A glutamine on a strand of the CRISPR-associated endonuclease Cas2 from the Parcubacteria group marks this site, with both the sheet and the helix of a 71-residue minibinder converging on it. All structures and binding outcomes described here were computed, not measured.

Target: MRLPITDEFLWKLYDFTEELDKTYDFFAPRTPYEIVYPEIHRLKREYQRSSARTGFSQFVQNLQNRGYIQVKALKGTRGVILTPKGAERALRIKLKFVKKKKRKDNKWIMIIFDIPEKQRRARELFRNALINLGYQKLQKSVWVCPYDVHKETEEAIRAYRSIPYVKLFIIEEII

Starting binder: MVRIELYEDGKLIARIVQNVSVERSLRNVDDMAEYIRRSEGDKADVTVTIRQDGDVVNAVIRIEHRGRRRQ

Here is the predicted structure of the unmutated complex.
Amino acid sequence: MRLPITDEFLWKLYDFTEELDKTYDFFAPRTPYEIVYPEIHRLKREYQRSSARTGFSQFVQNLQNRGYIQVKALKGTRGVILTPKGAERALRIKLKFVKKKKRKDNKWIMIIFDIPEKQRRARELFRNALINLGYQKLQKSVWVCPYDVHKETEEAIRAYRSIPYVKLFIIEEII
Amino acid sequence: MVRIELYEDGKLIARIVQNVSVERSLRNVDDMAEYIRRSEGDKADVTVTIRQDGDVVNAVIRIEHRGRRRQ
């Protein structure tokens, strides 16, 4: 499936960030010390392989103006930082386009979770992530999924800082 | 084998089968009930009933909301 060029760019940048930083926290303040993101020239080369008609500089400026990225100086070049807004959008897109293959063992993933009201936004985003992965709600706190998405579920749990509020089970059957 | 039934306000919303040890299954039942209790707070009573029926252990989790008592 082909993505809009904006979504593809944000997704690729998110994957690079995930590689360097095991957990991206949408809700924690970012320190401004070290910016370890791809060089802008590398991103430009990848963009030029696309069928986009907008020039790369204008494209980057548009994303920055929309609040999805920031461009910051690095030694001898510039780096691109994904903002919390950009990272949230990238993750939402990534999870929406995960291939949802039924598990080969015909079992289900069950997730139970209780994210506090203080973190209502994280709770709503996490629920949306589960919906995008193909989870079905049995009860407010109990959701199930027949798809092979355990890895993506764990990524969502980390991304929305839900580890202390979640348990995962594999279950044989739901009737 | 442990069969888990989840009721909410008298309505059966799921039957769940797990093929793990009985001890592990009952811990999972307790975990489910705990998370539901924390999520519902004082809005609902959550009870667990465990019965053995031959080779099958039946665990029933009942969620009963307080605010609109059935009369």

That glutamine is Gln139. Residues numbered 110 and above belong to the target, and lower numbers to the binder. The binder's second strand paired with the target's last, backbone to backbone, through Arg15 and Val17. Its helix laid Met32, Tyr35 and Ile36 on a largely hydrophobic face around Ile112, with polar contacts at either end.

The first mutant, Arg38→Gln/Glu40→Met, changed helix residues that formed salt bridges to Asp114 and Lys140, respectively; Glu40 also hydrogen-bonded to Gln139. Computed binding fell steeply, and no reliable complex emerged. Neutral side chains cannot form those bridges, a likely cost, although the changes were not separated.

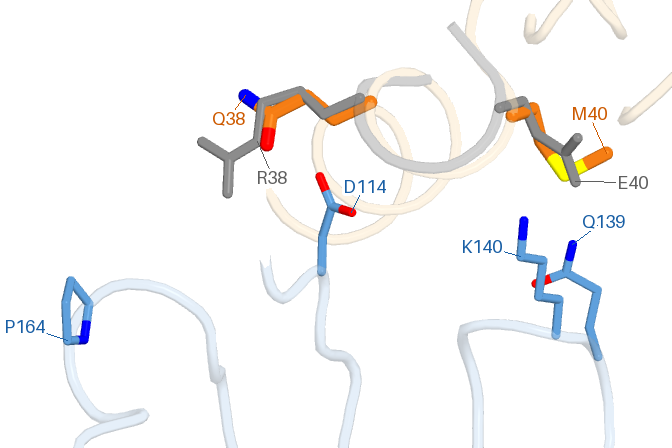
Arg38→Gln/Glu40→Met near Asp114, Gln139 and Lys140, with old side chains gray, new ones orange and target residues blue. Dashes in these pictures mark polar contacts in a single prediction; the text follows the consensus of the predictions, so the two can differ.

In Glu8→Lys/Asn28→Ser, the first-strand glutamate had grazed Gln139 and the helix asparagine had rested on Phe169. The pair was predicted to be harmful. Lys8 packed against Gln139, but Ser28 hardly reached Phe169, and the strand pairing slipped: Ile13 now bonded to Ile175 and Arg15 to Glu173. The shifted register may have been a poorer fit.

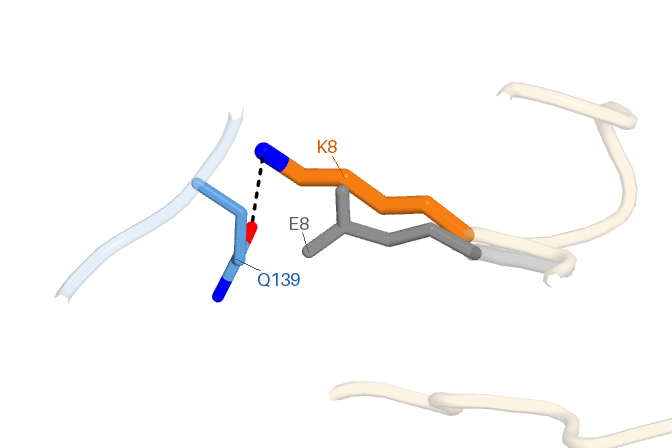
Glu8→Lys beside Gln139, with the old binder laid onto the new pose.

Next came Ile13→Phe/Tyr35→Phe/Ser39→Lys/Glu40→Leu. Ile13 had touched Gln139, Tyr35 had lain among Ile112, Phe113 and Tyr165 through Lys167, Ser39 had met Asp114 and Ser141, and Glu40 had held Gln139 and Lys140. Computed binding dropped sharply, leaving no trustworthy pose. Trading an acid for a lysine near Lys140 plausibly contributed.

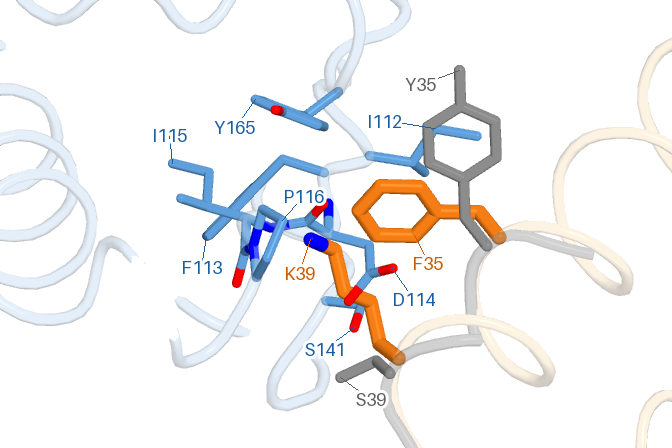
Tyr35→Phe and Ser39→Lys near Ile112, Asp114 and Ser141, with the mutant laid onto the earlier pose.

Val2→Ala trimmed a first-strand residue with no steady target contact. Computed binding went up, and this became the running best. Ala2 was equally detached. Elsewhere, Glu8 gained a hydrogen bond to Gln139, Met32 left Met110, and Lys43 approached the like-charged Lys140. These shifts offer no clear explanation.

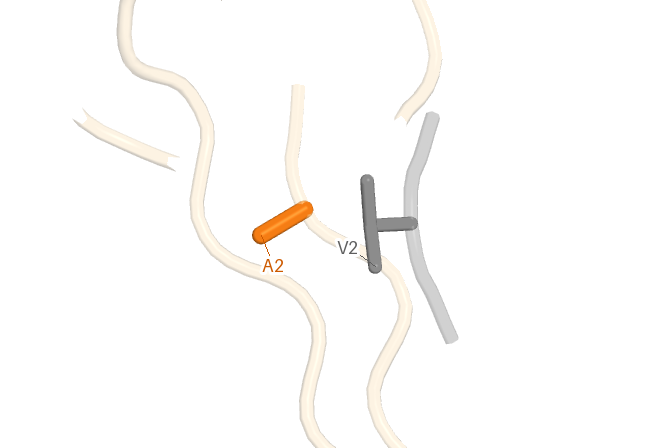
Val2→Ala, with no target residue close enough to be drawn.

Ser39→Phe put a ring where the helix serine had sat against Asp114. This was predicted to be harmful. Phe39 touched Asp114, Lys140 and Ser141, but these polar loop residues probably make poor partners for a bulky hydrophobe.

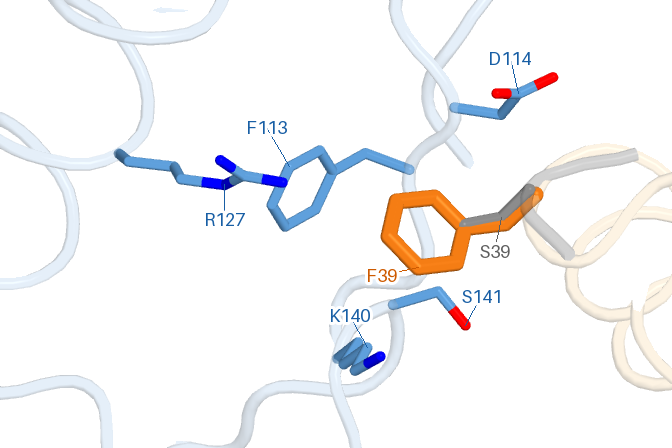
Ser39→Phe among Asp114, Lys140 and Ser141.

Gln18→Asn/Asn19→Asp/Tyr35→Phe/Ile63→Thr spanned the interface. Gln18 had bonded to the Ile170 backbone and packed on Ile171, Asn19 had touched Glu172, Tyr35 had occupied its pocket, and fourth-strand Ile63 had supported Gln139. Computed binding went down. Phe35 still filled the pocket and Asn18 kept the bond, but the Ile171 packing vanished. Asp19 left Glu172, perhaps repelled, while Gln139 barely met Thr63 and lost its hydrogen bonds to Glu8 and Glu40. Any of these losses could have mattered.

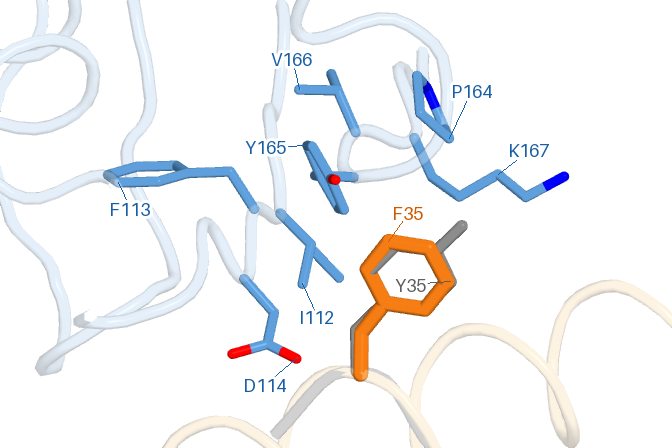
Tyr35→Phe among Ile112, Phe113, Tyr165, Val166 and Lys167.

Ile13→Leu/Asp31→Ile changed a strand contact with Gln139 and a helix salt bridge to Lys167. The combination was predicted to be helpful and was carried forward. Leu13 stayed on Gln139, and Ile31 packed against Lys167 and Phe169, though Ile16 lost Met110. Nonpolar contact with the ring and the lysine's aliphatic stem may have outweighed an exposed ion pair, but Leu13 could share the credit.

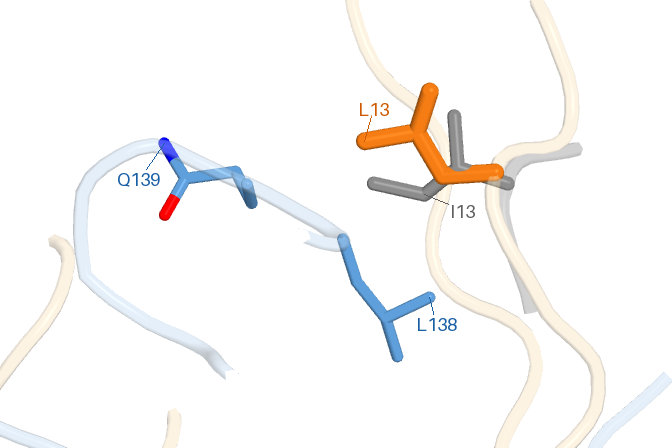
Ile13→Leu beside Leu138 and Gln139.

Leu13→Trp/Ile16→Tyr/Gln18→Val/Asn19→Arg reworked the pairing strand and following loop, where Leu13 met Gln139, Ile16 and Gln18 met Ile171, Gln18 bonded to Ile170, and Asn19 bonded to Glu172. Computed binding collapsed, with no dependable pose. The large rings may have crowded the strands, and valine lacks glutamine's hydrogen-bonding amide.

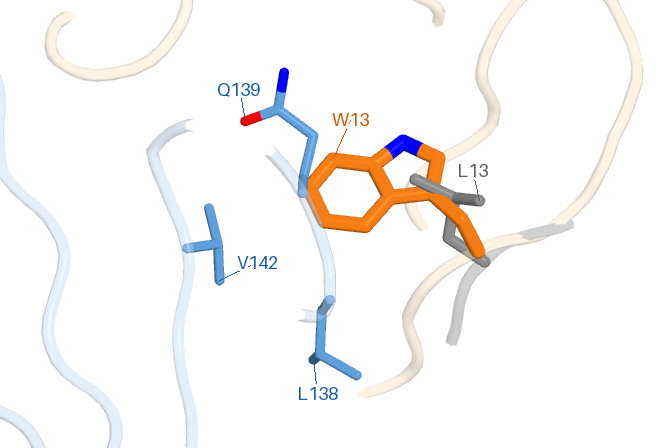
Leu13→Trp near Leu138, Gln139 and Val142, with the mutant laid onto the earlier pose.

In Asn19→Arg/Ile31→Ala/Met32→Ile/Arg70→Pro, Asn19 had contacted Glu172, Ile31 had touched Lys167 and Phe169, Met32 had covered Ile112 and Val142, and Arg70 had been free in the tail. Computed binding rose, giving a new running best. Arg19 kept its backbone bond to Glu172 and brought a complementary charge. Ala31 touched only Lys167, while Ile32 spanned Met110, Ile112 and Phe169, and Ile36 gained Gln139. Pro70 remained detached. Better hydrophobic packing is a plausible reason, though no change was isolated.

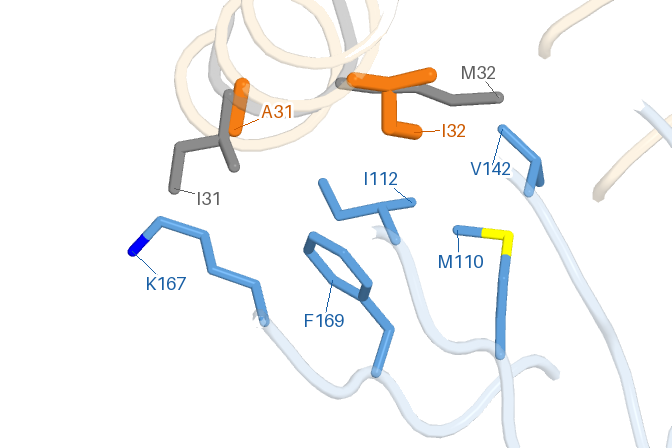
Ile31→Ala and Met32→Ile near Met110, Ile112, Val142, Lys167 and Phe169.

Tyr35→Leu/Ile36→Ala shrank the helix's pocket residue and its neighbor, which had packed on Gln139 and Val142. The prediction was severely harmful, and the complex could not be placed with confidence. Together the changes probably hollowed out the interface's center.

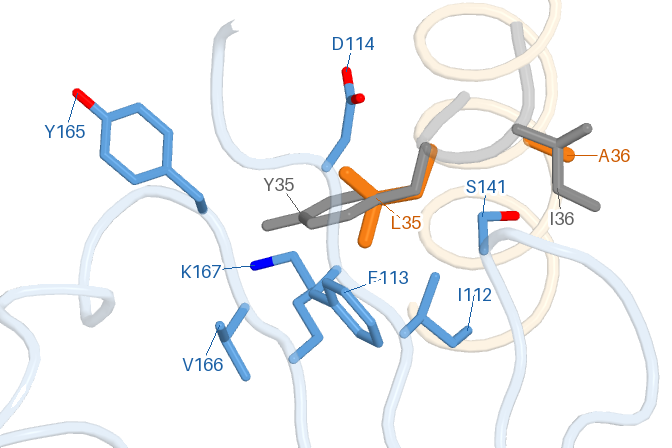
Tyr35→Leu/Ile36→Ala near Ile112, Phe113, Tyr165 and Val166.

Gln18→Ser/Arg19→Asp/Asn28→Phe/Tyr35→Met altered the contacts with Ile170 and Ile171, Glu172, Phe169 and the tyrosine's pocket, respectively. Computed binding went far down. Phe28 reached Met110, Phe169 and Ile171, but Ser18 and Asp19 lost their hydrogen bonds, Met35 abandoned Tyr165 through Lys167, and the Arg38 salt bridge broke. The new ring apparently could not offset those losses.

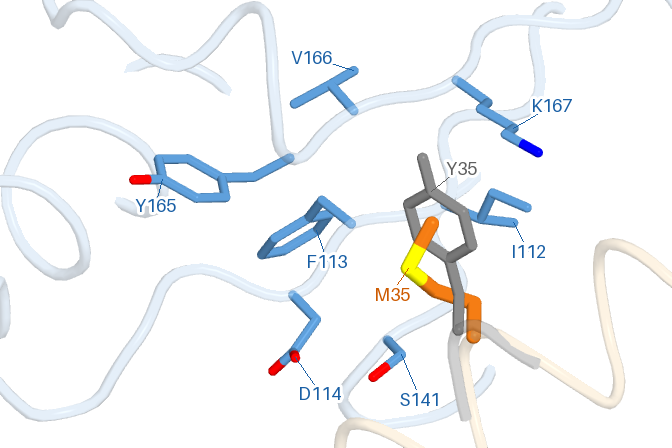
Tyr35→Met near Ile112, Phe113, Asp114 and Tyr165.

Before Arg15→Leu/Gln18→Tyr/Ala31→Glu/Ile32→Gly, Arg15 had paired with Ile175, Gln18 had held Ile170 and Ile171, Ala31 had touched Lys167, and Ile32 had covered the hydrophobic face. This mutant was predicted to be very harmful and gave no credible pose. Glycine is one suspect, since it both removes packing and destabilizes helices.

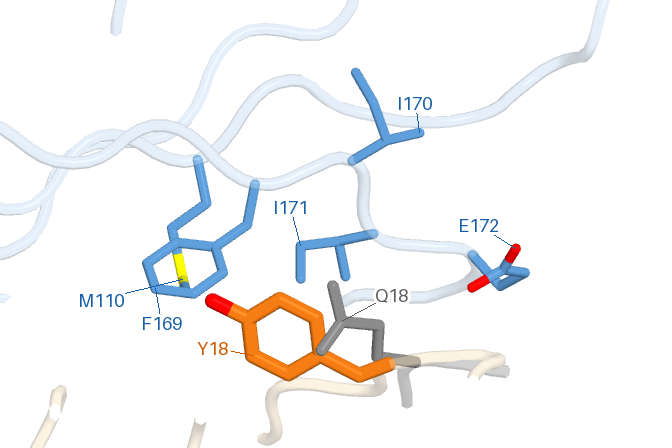
Gln18→Tyr near Ile170 and Ile171, with the mutant laid onto the earlier pose.

Leu6→Gln/Arg19→Gln/Arg38→Lys/Glu40→Gln replaced a leucine that brushed Gln139 and the charged partners of Glu172, Asp114 and Lys140. Computed binding plunged, and no pose was convincing. Lysine preserved the charge at 38, but neutralizing 19 and 40 may have weakened the electrostatic match.

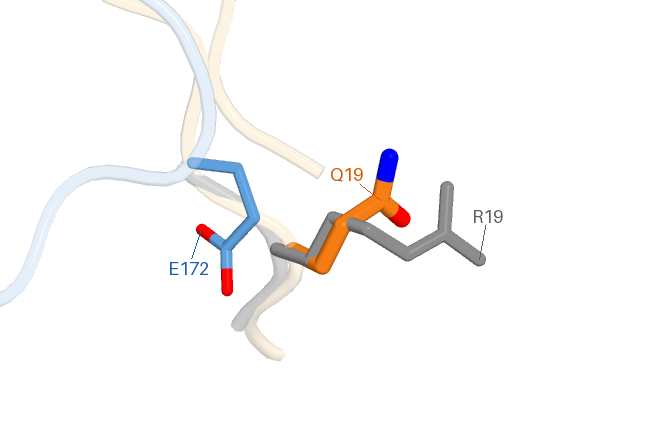
Arg19→Gln beside Glu172, with the mutant laid onto the earlier pose.

With Leu6→Ala/Glu8→Ile/Arg19→Tyr/Asn28→Ser, the residues exchanged had lightly touched Gln139 (Leu6 and Glu8) or packed on Glu172 (Arg19) and Phe169 (Asn28). A large loss of binding was predicted, with the placement uncertain. The contacts explain little, although removing Leu6 might have loosened the binder's own fold.

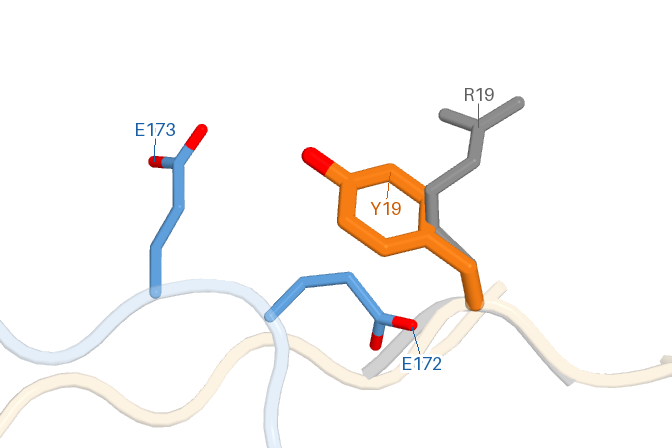
Arg19→Tyr near Glu172 and Glu173, with the mutant laid onto the earlier pose.

Glu8→Asn/Arg19→Tyr changed a faint contact with Gln139 and the loop residue bonded to Glu172. Computed binding declined. Asn8 made no steady contact, and Ile32 lost Phe169. Tyr19 kept both the backbone bond and the packing on Glu172, so the missing positive charge may have been part of the cost.

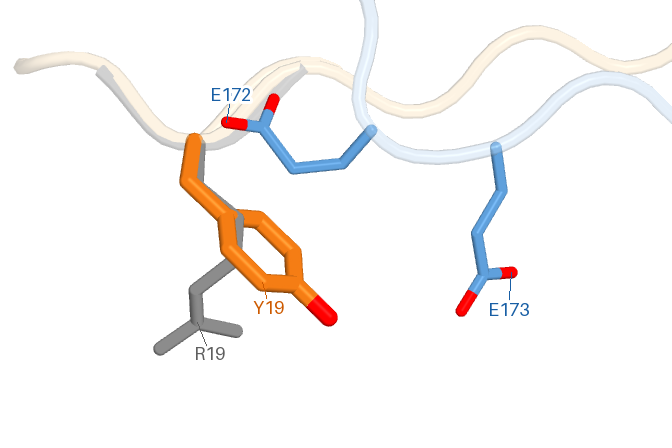
Arg19→Tyr beside Glu172 and Glu173.

Gln18→Tyr/Ile63→Met exchanged the strand residue holding Ile170 and Ile171 and a support for Gln139. It was predicted to be strongly harmful. Tyr18 still packed on Ile171 and Met63 on Gln139, but the hydrogen bonds from 18 to Ile170 and from Arg19 to Glu172 disappeared, as did the Leu13 and Ile32 contacts with Gln139 and Phe169, respectively. The ring may have pried open this end of the pairing.

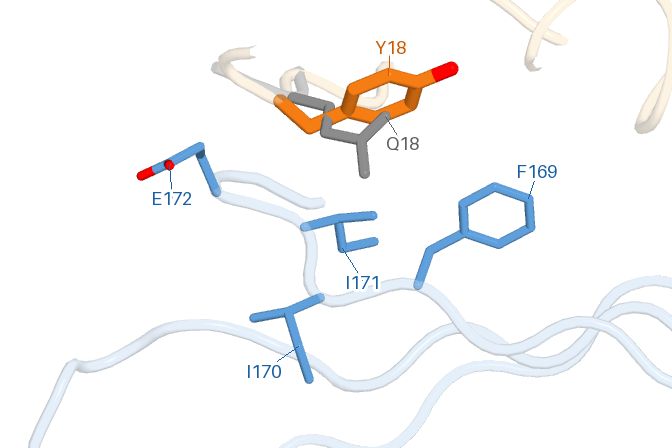
Gln18→Tyr near Phe169, Ile170, Ile171 and Glu172.

The best design overall carried Val2→Ala/Ile13→Leu/Asn19→Arg/Asp31→Ala/Met32→Ile/Arg70→Pro. Its interface was confidently modelled, and its computed binding was far above the start's.

Final binder: MARIELYEDGKLLARIVQRVSVERSLRNVDAIAEYIRRSEGDKADVTVTIRQDGDVVNAVIRIEHRGRRPQ

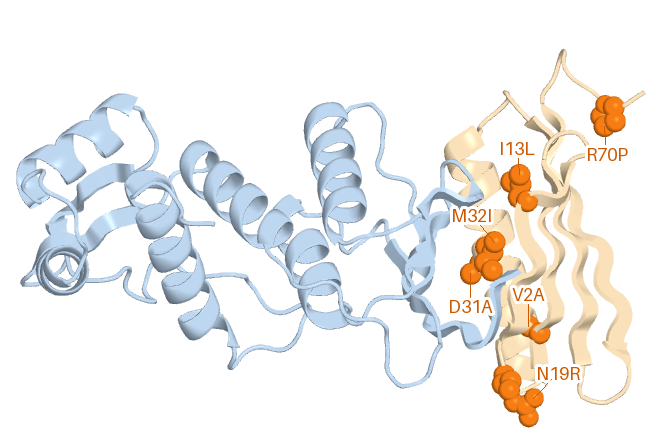
The final complex, with the target pale blue, the binder pale orange and side chains differing from the start as orange spheres.

For this target, the predictions favor a strand paired in register with Glu172 through Ile175, using the backbone of binder positions 15 and 17. They favor isoleucine at 16 against Ile171, and glutamine at 18, which both bonds to Ile170 and packs on Ile171. Arginine at 19 suits the neighboring Glu172. On the helix, they favor branched hydrophobes at 32 and 36 over Met110, Ile112, Phe169 and Val142, and tyrosine in the pocket at 35. Alanine suffices at 31, with no salt bridge to Lys167 required.

The polar rim appears to want Arg38 opposite Asp114, a small serine at 39, and Glu40 opposite Gln139 and Lys140, with aliphatic residues at 13 and 63 flanking Gln139. The predictions argue against a bulky ring at 39. Less firmly, because those changes came in groups, they also disfavor rings along the pairing strand, an acid at 19, loss of the charge at 40, and stripping side-chain bulk from 32, 35 or 36.